User: What is the target, and where is its site?

Model: It is a DUF559 domain-containing protein. The site is mostly helical, with some strand and loop residues.

User: Here is the target: MRTPKPKHSFNRTNQAACRFLKQTQKAIIRLNSLGFTVLNIDFTRIKPRIEVEIGNNKHIAQGLIYEGKAYRYSFGKSEDLGRWEGYYTMLEGIRVWWRQAAIH

And the starting binder, a nanobody: EVQLVESGGGLVQAGGSLRLSCAASGFTVSKSLVGWYRQAPGKQRVVVASIYANGNTYYSNSVKGRFTISRDNAKNTVYLQMNSLKPEDTAVYYCAKLPLDINLDDGSTYLYWGQGTQVTVSS

The two are predicted to dock like this:
Amino acid sequence: MRTPKPKHSFNRTNQAACRFLKQTQKAIIRLNSLGFTVLNIDFTRIKPRIEVEIGNNKHIAQGLIYEGKAYRYSFGKSEDLGRWEGYYTMLEGIRVWWRQAAIH
Amino acid sequence: EVQLVESGGGLVQAGGSLRLSCAASGFTVSKSLVGWYRQAPGKQRVVVASIYANGNTYYSNSVKGRFTISRDNAKNTVYLQMNSLKPEDTAVYYCAKLPLDINLDDGSTYLYWGQGTQVTVSS
Repeated sequence: MRTPKPKHSFNRTNQAACRFLKQTQKAIIRLNSLGFTVLNIDFTRIKPRIEVEIGNNKHIAQGLIYEGKAYRYSFGKSEDLGRWEGYYTMLEGIRVWWRQAAIH
Repeated sequence: EVQLVESGGGLVQAGGSLRLSCAASGFTVSKSLVGWYRQAPGKQRVVVASIYANGNTYYSNSVKGRFTISRDNAKNTVYLQMNSLKPEDTAVYYCAKLPLDINLDDGSTYLYWGQGTQVTVSS
């Protein structure tokens, strides 16, 4: 005998939000495997975006770039990074992004 | 099963050279990201060099110009040629298969480690 599903009357927006939160959790699990640390999760949109720090795993981030799994979205200059480049990848359908010092 | 077996470590005087070998099985070195890490006493394990499937290489700043990573695809083996060794290079050196597969069928993307080989550089 099946137990009844909990009654909920989520509209389409709230159902999507719940689904995106589950995807975000799965993305964080993948990030842990890559050694990337979550710095911020941006909720200004219904689909969250995750900012990460790559730390001592620049070689893994570079591998994602070489394999066409991460893409440069921006570049600039800052006091703590000097010349920097911003990259993103998609994990579990969630945009994950970071900044790193330009490699030269 | 993935296995990595390091060899070639030893005791060497400063300024000397060693060549480390990493015999890999259970995966194809030429299709993978493989790296060398080292761990000095009381410190965290850190990347030294890596070689990508496309043949490009990565070096930490502390070893650039002194160390060279290479591979022999026929032997499924990765090498680390270490020249101009310094006492600061003293560490256990580990070979690793690095996680780059983000298209998960089973959800597992581990670093796979070898057992390590000791390198000691005397002054």

How are variants judged?

Model: Each step is compared with the template, the best design so far. Every structure and binding outcome is computed, not measured. Numbering runs sequentially along each chain, without an antibody scheme.

User: True or false: Y to S at position 52 with I to T at position 102 strengthens binding.

Model: False; predicted binding gets weaker. CDR2 loses an aromatic ring and CDR3 a hydrophobic side chain. Neither this variant nor the start docks reliably, so their contacts are uncertain.

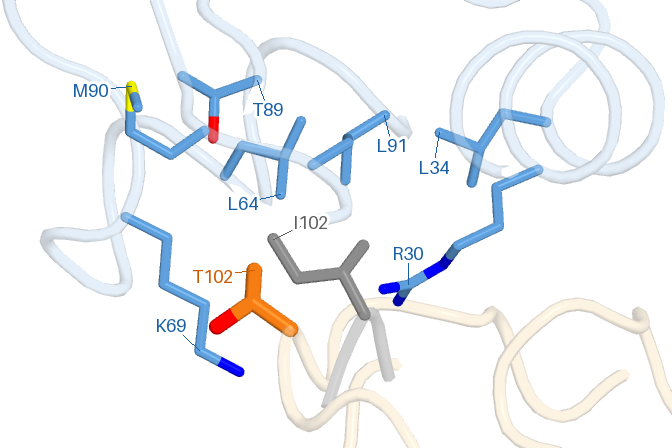
I to T at position 102 near target L64 and L91, with the old side chain gray, the new orange and target residues blue. These views use one predicted model apiece and draw its polar contacts as dashes; some don't hold up in repeat predictions, and the text doesn't count them.

User: True or false: the variant with T to L at position 109 binds less tightly than the template.

Model: True, it is predicted to bind less tightly. A small polar CDR3 residue becomes larger and hydrophobic, but no trustworthy pose explains the loss.

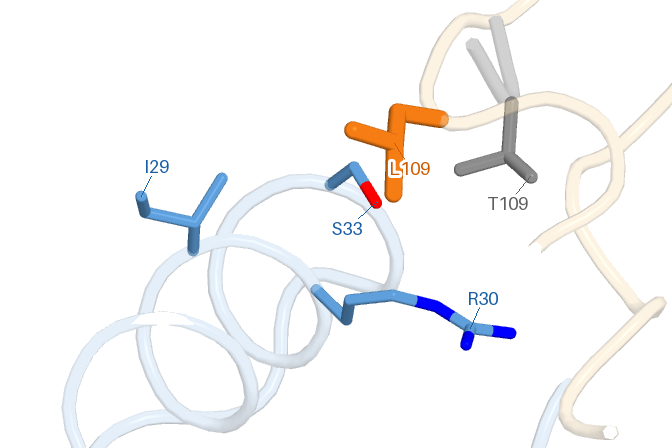
T to L at position 109, with target I29, R30 and S33.

User: Does Y to F at position 52 with L to V at position 100 strengthen or weaken the complex?

Model: It weakens the modelled complex. CDR2 gives up a hydroxyl and a CDR3 side chain shortens. Docking stays uncertain, and either could be responsible.

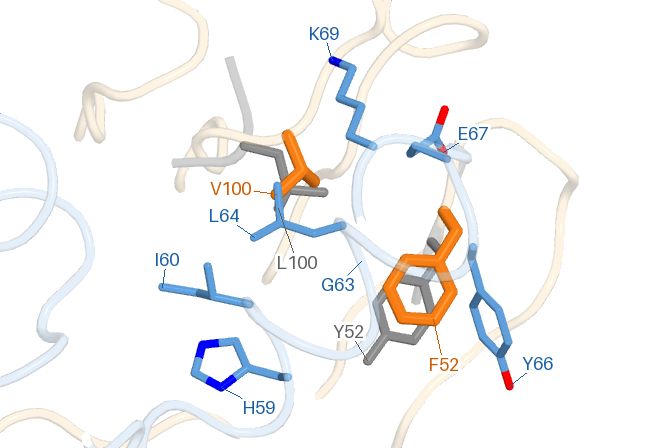
Y to F at position 52 and L to V at position 100, with target H59, L64 and Y66.

User: Does Y to I at position 52 weaken binding?

Model: Yes, in the prediction it does. A branched aliphatic chain apparently cannot replace tyrosine, though there are no dependable contacts to say why.

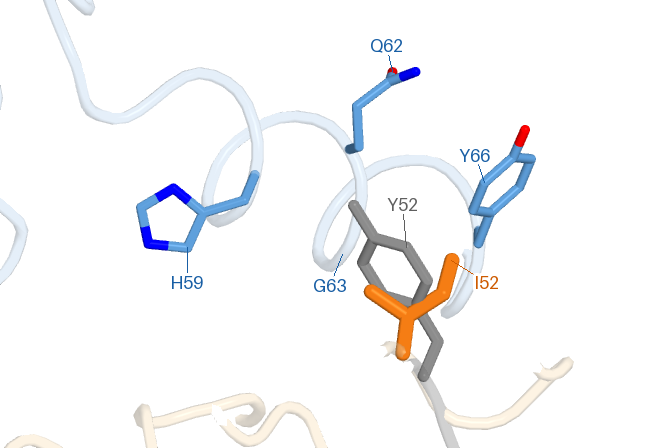
Y to I at position 52, with target H59, Q62, G63 and Y66.

User: Should Y to F at position 52 with I to L at position 102 be avoided?

Model: Yes, predicted binding drops. Both substitutions are conservative, the placement is unresolved, and this step alone cannot separate them.

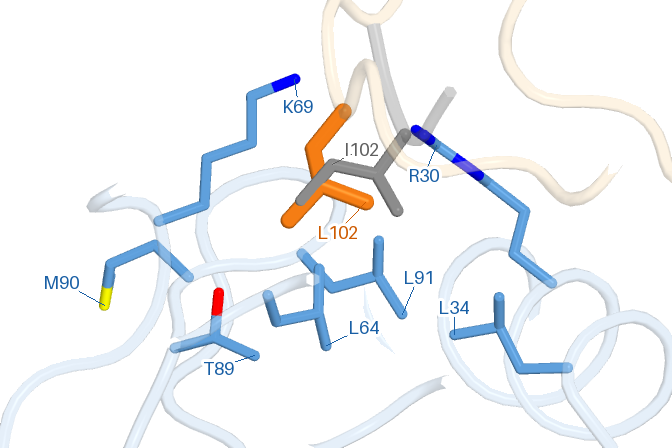
I to L at position 102, with target L34, L64 and L91.

User: True or false: L to N at position 100 strengthens binding.

Model: False; computed binding is essentially unchanged. A polar amide replaces a hydrophobic chain, but with neither design convincingly docked, the tie says little about this position.

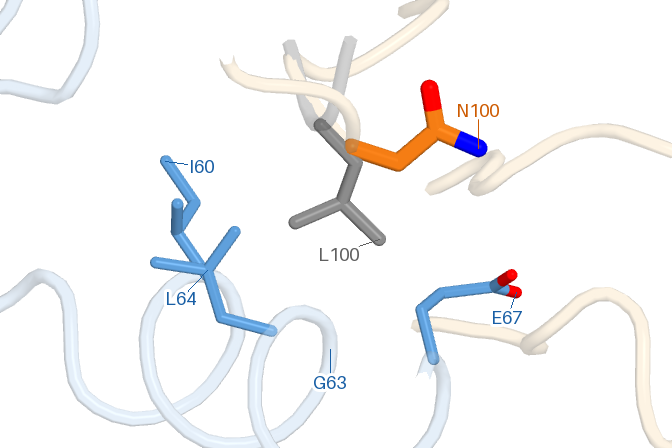
L to N at position 100, with target I60, G63, L64 and E67.

User: True or false: the variant with Y to I at position 52 and Y to T at position 58 binds less tightly.

Model: True, looser binding is expected. CDR2 loses both rings, still without a settled pose. The start remains the template.

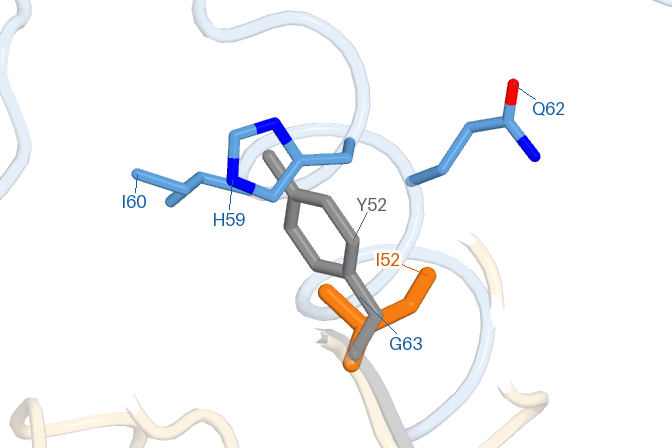
Y to I at position 52, with the old binder laid onto the new pose near target H59 and Q62.

User: Does I to L at position 102 alone strengthen or weaken the complex?

Model: It strengthens the predicted complex and becomes the template. The binder now docks confidently, with L102 against target L34, L64, K69 and L91. Leucine branches farther from the backbone than isoleucine, which may fit this largely hydrophobic patch better. The same substitution lost when paired with F52, suggesting that the binder's Y52 hydroxyl matters.

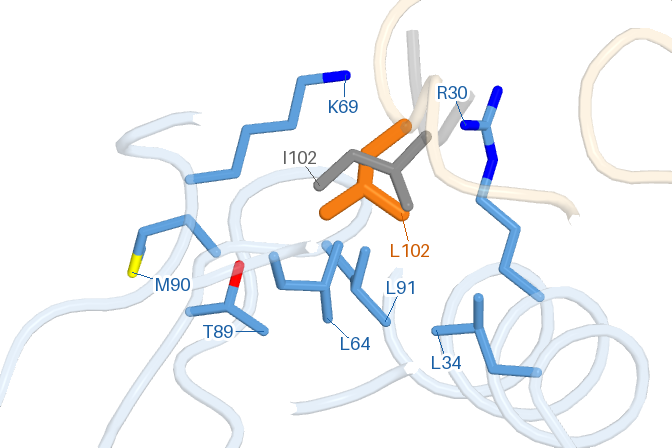
I to L at position 102, with target L34, L64, K69 and L91.

User: Does L to M at position 100 weaken binding?

Model: Yes, predicted binding falls sharply. Binder L100 rests on target I60, G63, L64 and E67, with a backbone hydrogen bond to K69. With methionine, the reliable pose disappears. Its longer, flexible chain may sit poorly over the helix surface that glycine leaves open.

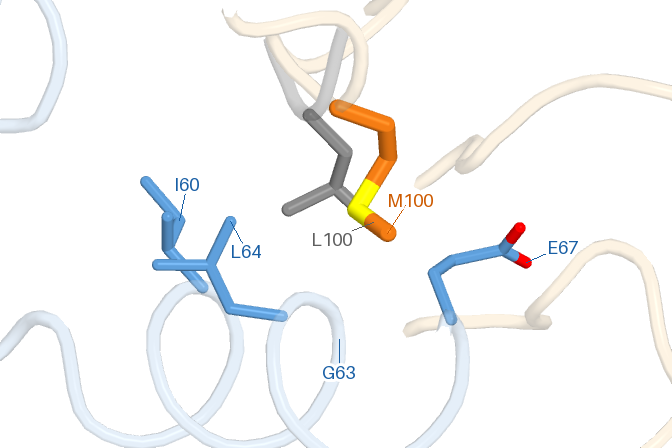
L to M at position 100, with target I60, G63, L64 and E67.

User: Should L to F at position 33 with L to I at position 98 be avoided?

Model: No, the pair boosts predicted binding and joins the template. In CDR1, L33 only grazes target H59 and I60, whereas the larger F33 presses against them. In CDR3, I98 trades leucine's packing on I60 for light contact with H59 and I60. Packing also fades between binder Y52 and target H59, and binder P99 and target L34. The ring plausibly fills a gap, but neither substitution is tested alone.

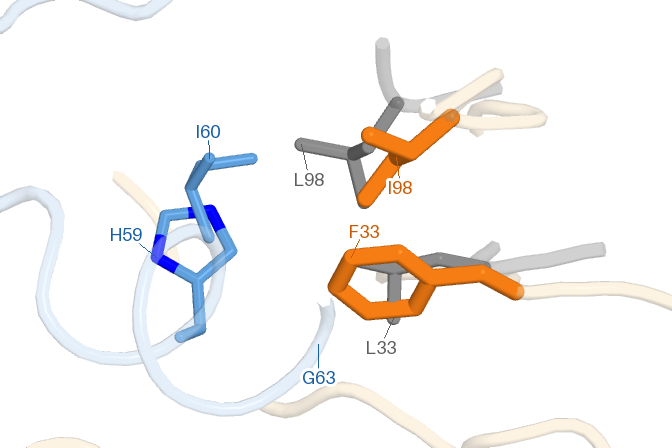
L to F at position 33 and L to I at position 98, with target H59, I60 and G63.

User: True or false: N to D at position 56 with L to S at position 102 strengthens binding.

Model: False; modelled binding gets weaker. In CDR2, D56 keeps asparagine's hydrogen bond and packing with target Y66. S102 gives up leucine's packing on target L64, K69 and L91, merely brushing R30, K69 and M90. That hydrophobic loss probably outweighs new contacts from binder Y52, I98 and P99.

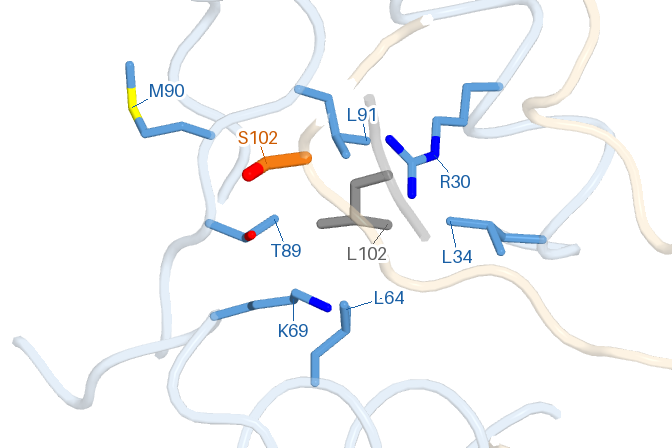
L to S at position 102, with target R30, L64, K69 and L91.

User: True or false: the variant with L to R at position 104 and L to F at position 111 binds less tightly.

Model: False; it is predicted to bind more tightly, and both CDR3 substitutions carry forward. Position 104 skims target R30 either way, while F111 reaches target L34 where leucine has no lasting contact. Binder Y52 and I98 regain packing, and N103 hydrogen-bonds to the target M90 backbone, although L100 loses its bond to target K69 and L102 its packing there. The ring's reach may help, but the credit belongs to the pair.

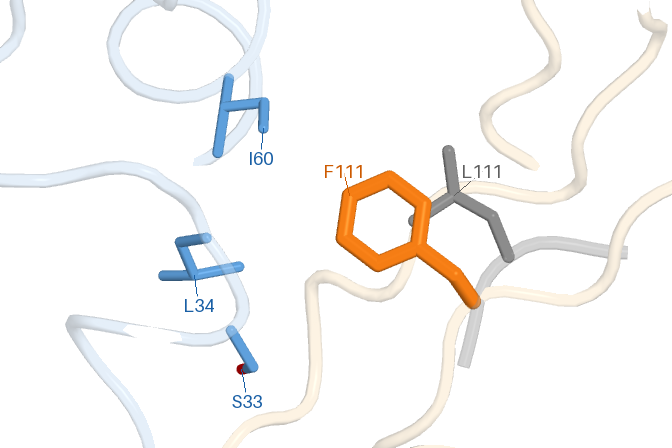
L to F at position 111, with target S33, L34 and I60.

User: Does P to N at position 99 strengthen or weaken the complex?

Model: It strengthens the computed complex and enters the template. Proline lightly touches target L34 and asparagine has no steady partner, so direct contacts do not explain this. Removing proline's constraint may let CDR3 resettle. Binder F33 gains packing on target G63, framework Y37 meets target H59, and L100 recovers its bond to K69. Meanwhile, binder Y52 and L102 stop packing on target H59 and L34 respectively, and N103 loses its bond to M90.

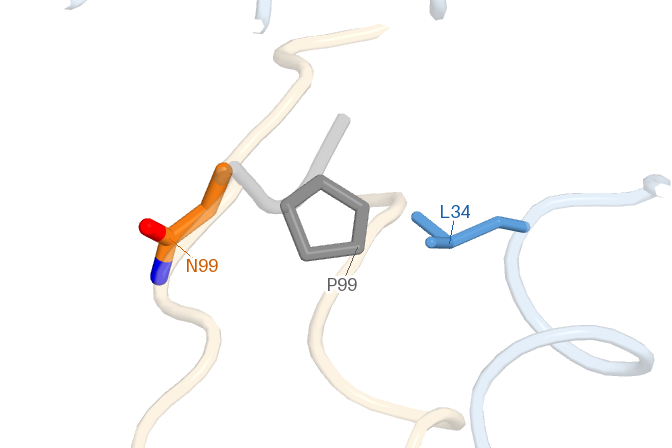
P to N at position 99, with target L34.

User: Does D to S at position 105 weaken binding?

Model: No, predicted binding looks unaffected, so the template stays. In CDR3, D105 lies near the similarly negative target E92, while serine just brushes R30 and E92. Any repulsion removed seems minor.

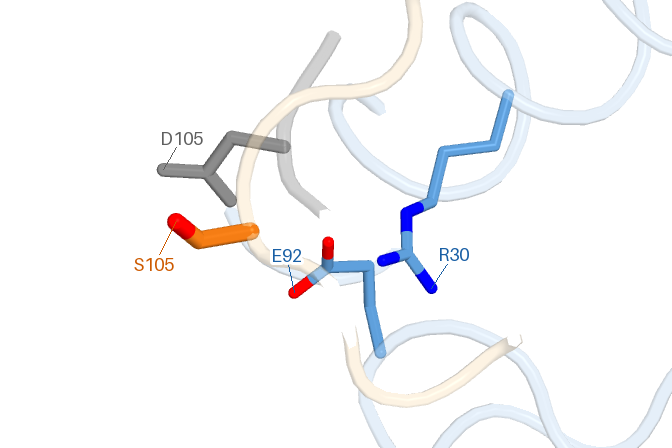
D to S at position 105, with target R30 and E92.

User: Should N to L at position 103 be avoided?

Model: Not necessarily; it is neutral in the prediction and is not kept. This CDR3 asparagine only grazes target R30, and leucine finds nothing steady to rest against.

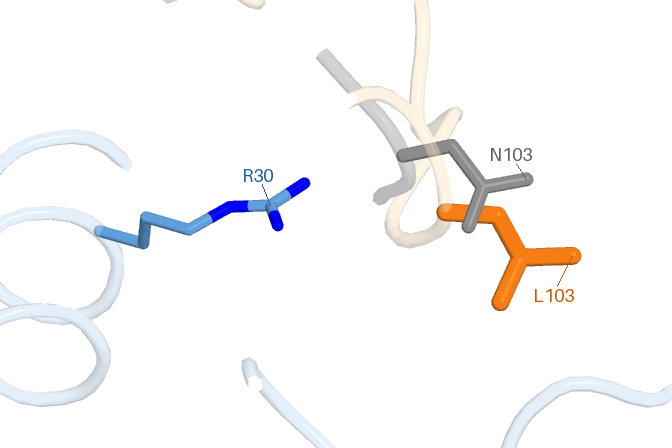
N to L at position 103, with target R30.

User: True or false: N to E at position 56 with L to F at position 100 strengthens binding.

Model: False; expected binding is about equal, and the template stands. Binder E56 keeps the packing on target Y66 but loses the hydrogen bond. F100 extends leucine's footprint to target L34, I60 and K69 without the backbone bond, and binder D101 gains a salt bridge to K69. However, binder L102 comes off target L64 and L91, so gains and losses may cancel.

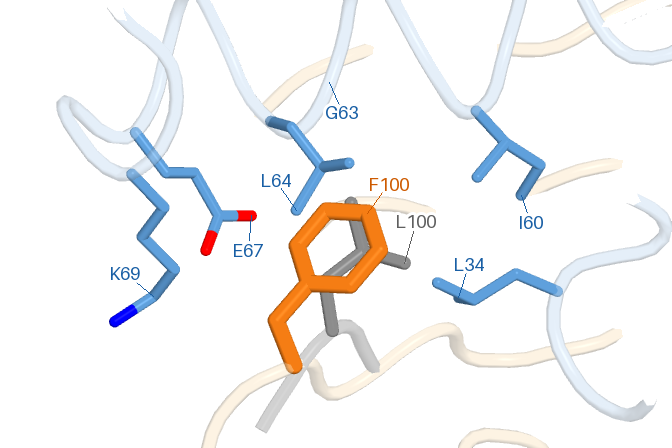
L to F at position 100, with target L34, I60, L64 and K69.

User: Which design ranks best overall?

Model: The one carrying F33, I98, N99, L102, R104 and F111, predicted to bind far better than the start, with a confidently modelled interface.

Its sequence: EVQLVESGGGLVQAGGSLRLSCAASGFTVSKSFVGWYRQAPGKQRVVVASIYANGNTYYSNSVKGRFTISRDNAKNTVYLQMNSLKPEDTAVYYCAKINLDLNRDDGSTYFYWGQGTQVTVSS

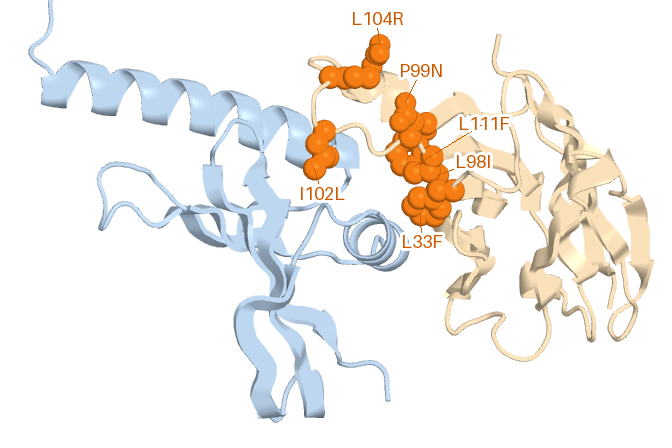
The whole final complex, target pale blue and binder pale orange, with side chains that differ from the start as orange spheres.

User: What does this target want from a binder?

Model: The predictions favor aromatic and hydrophobic cover along the target helix from K58 to E67. Binder F33, Y37, V47 and Y58 surround target H59, while I98 and F111 meet I60. Tyrosine is preferred at binder position 52, hydrogen-bonding to the target H59 backbone and lying against Q62, G63 and Y66. Binder N56 also hydrogen-bonds to Y66.

In CDR3, they favor leucine at 100 over target G63 and L64, leucine at 102 against L64, K69 and L91, and asparagine over proline at 99. Binder Y110 and the backbones of L102 and R104 hydrogen-bond to target R30, while positions 103 and 105 look tolerant.

They argue against replacing Y52, and against methionine at 100, isoleucine at 102 and leucine at 109. Small polar residues at 102 also look unfavorable, though they appear only in paired substitutions.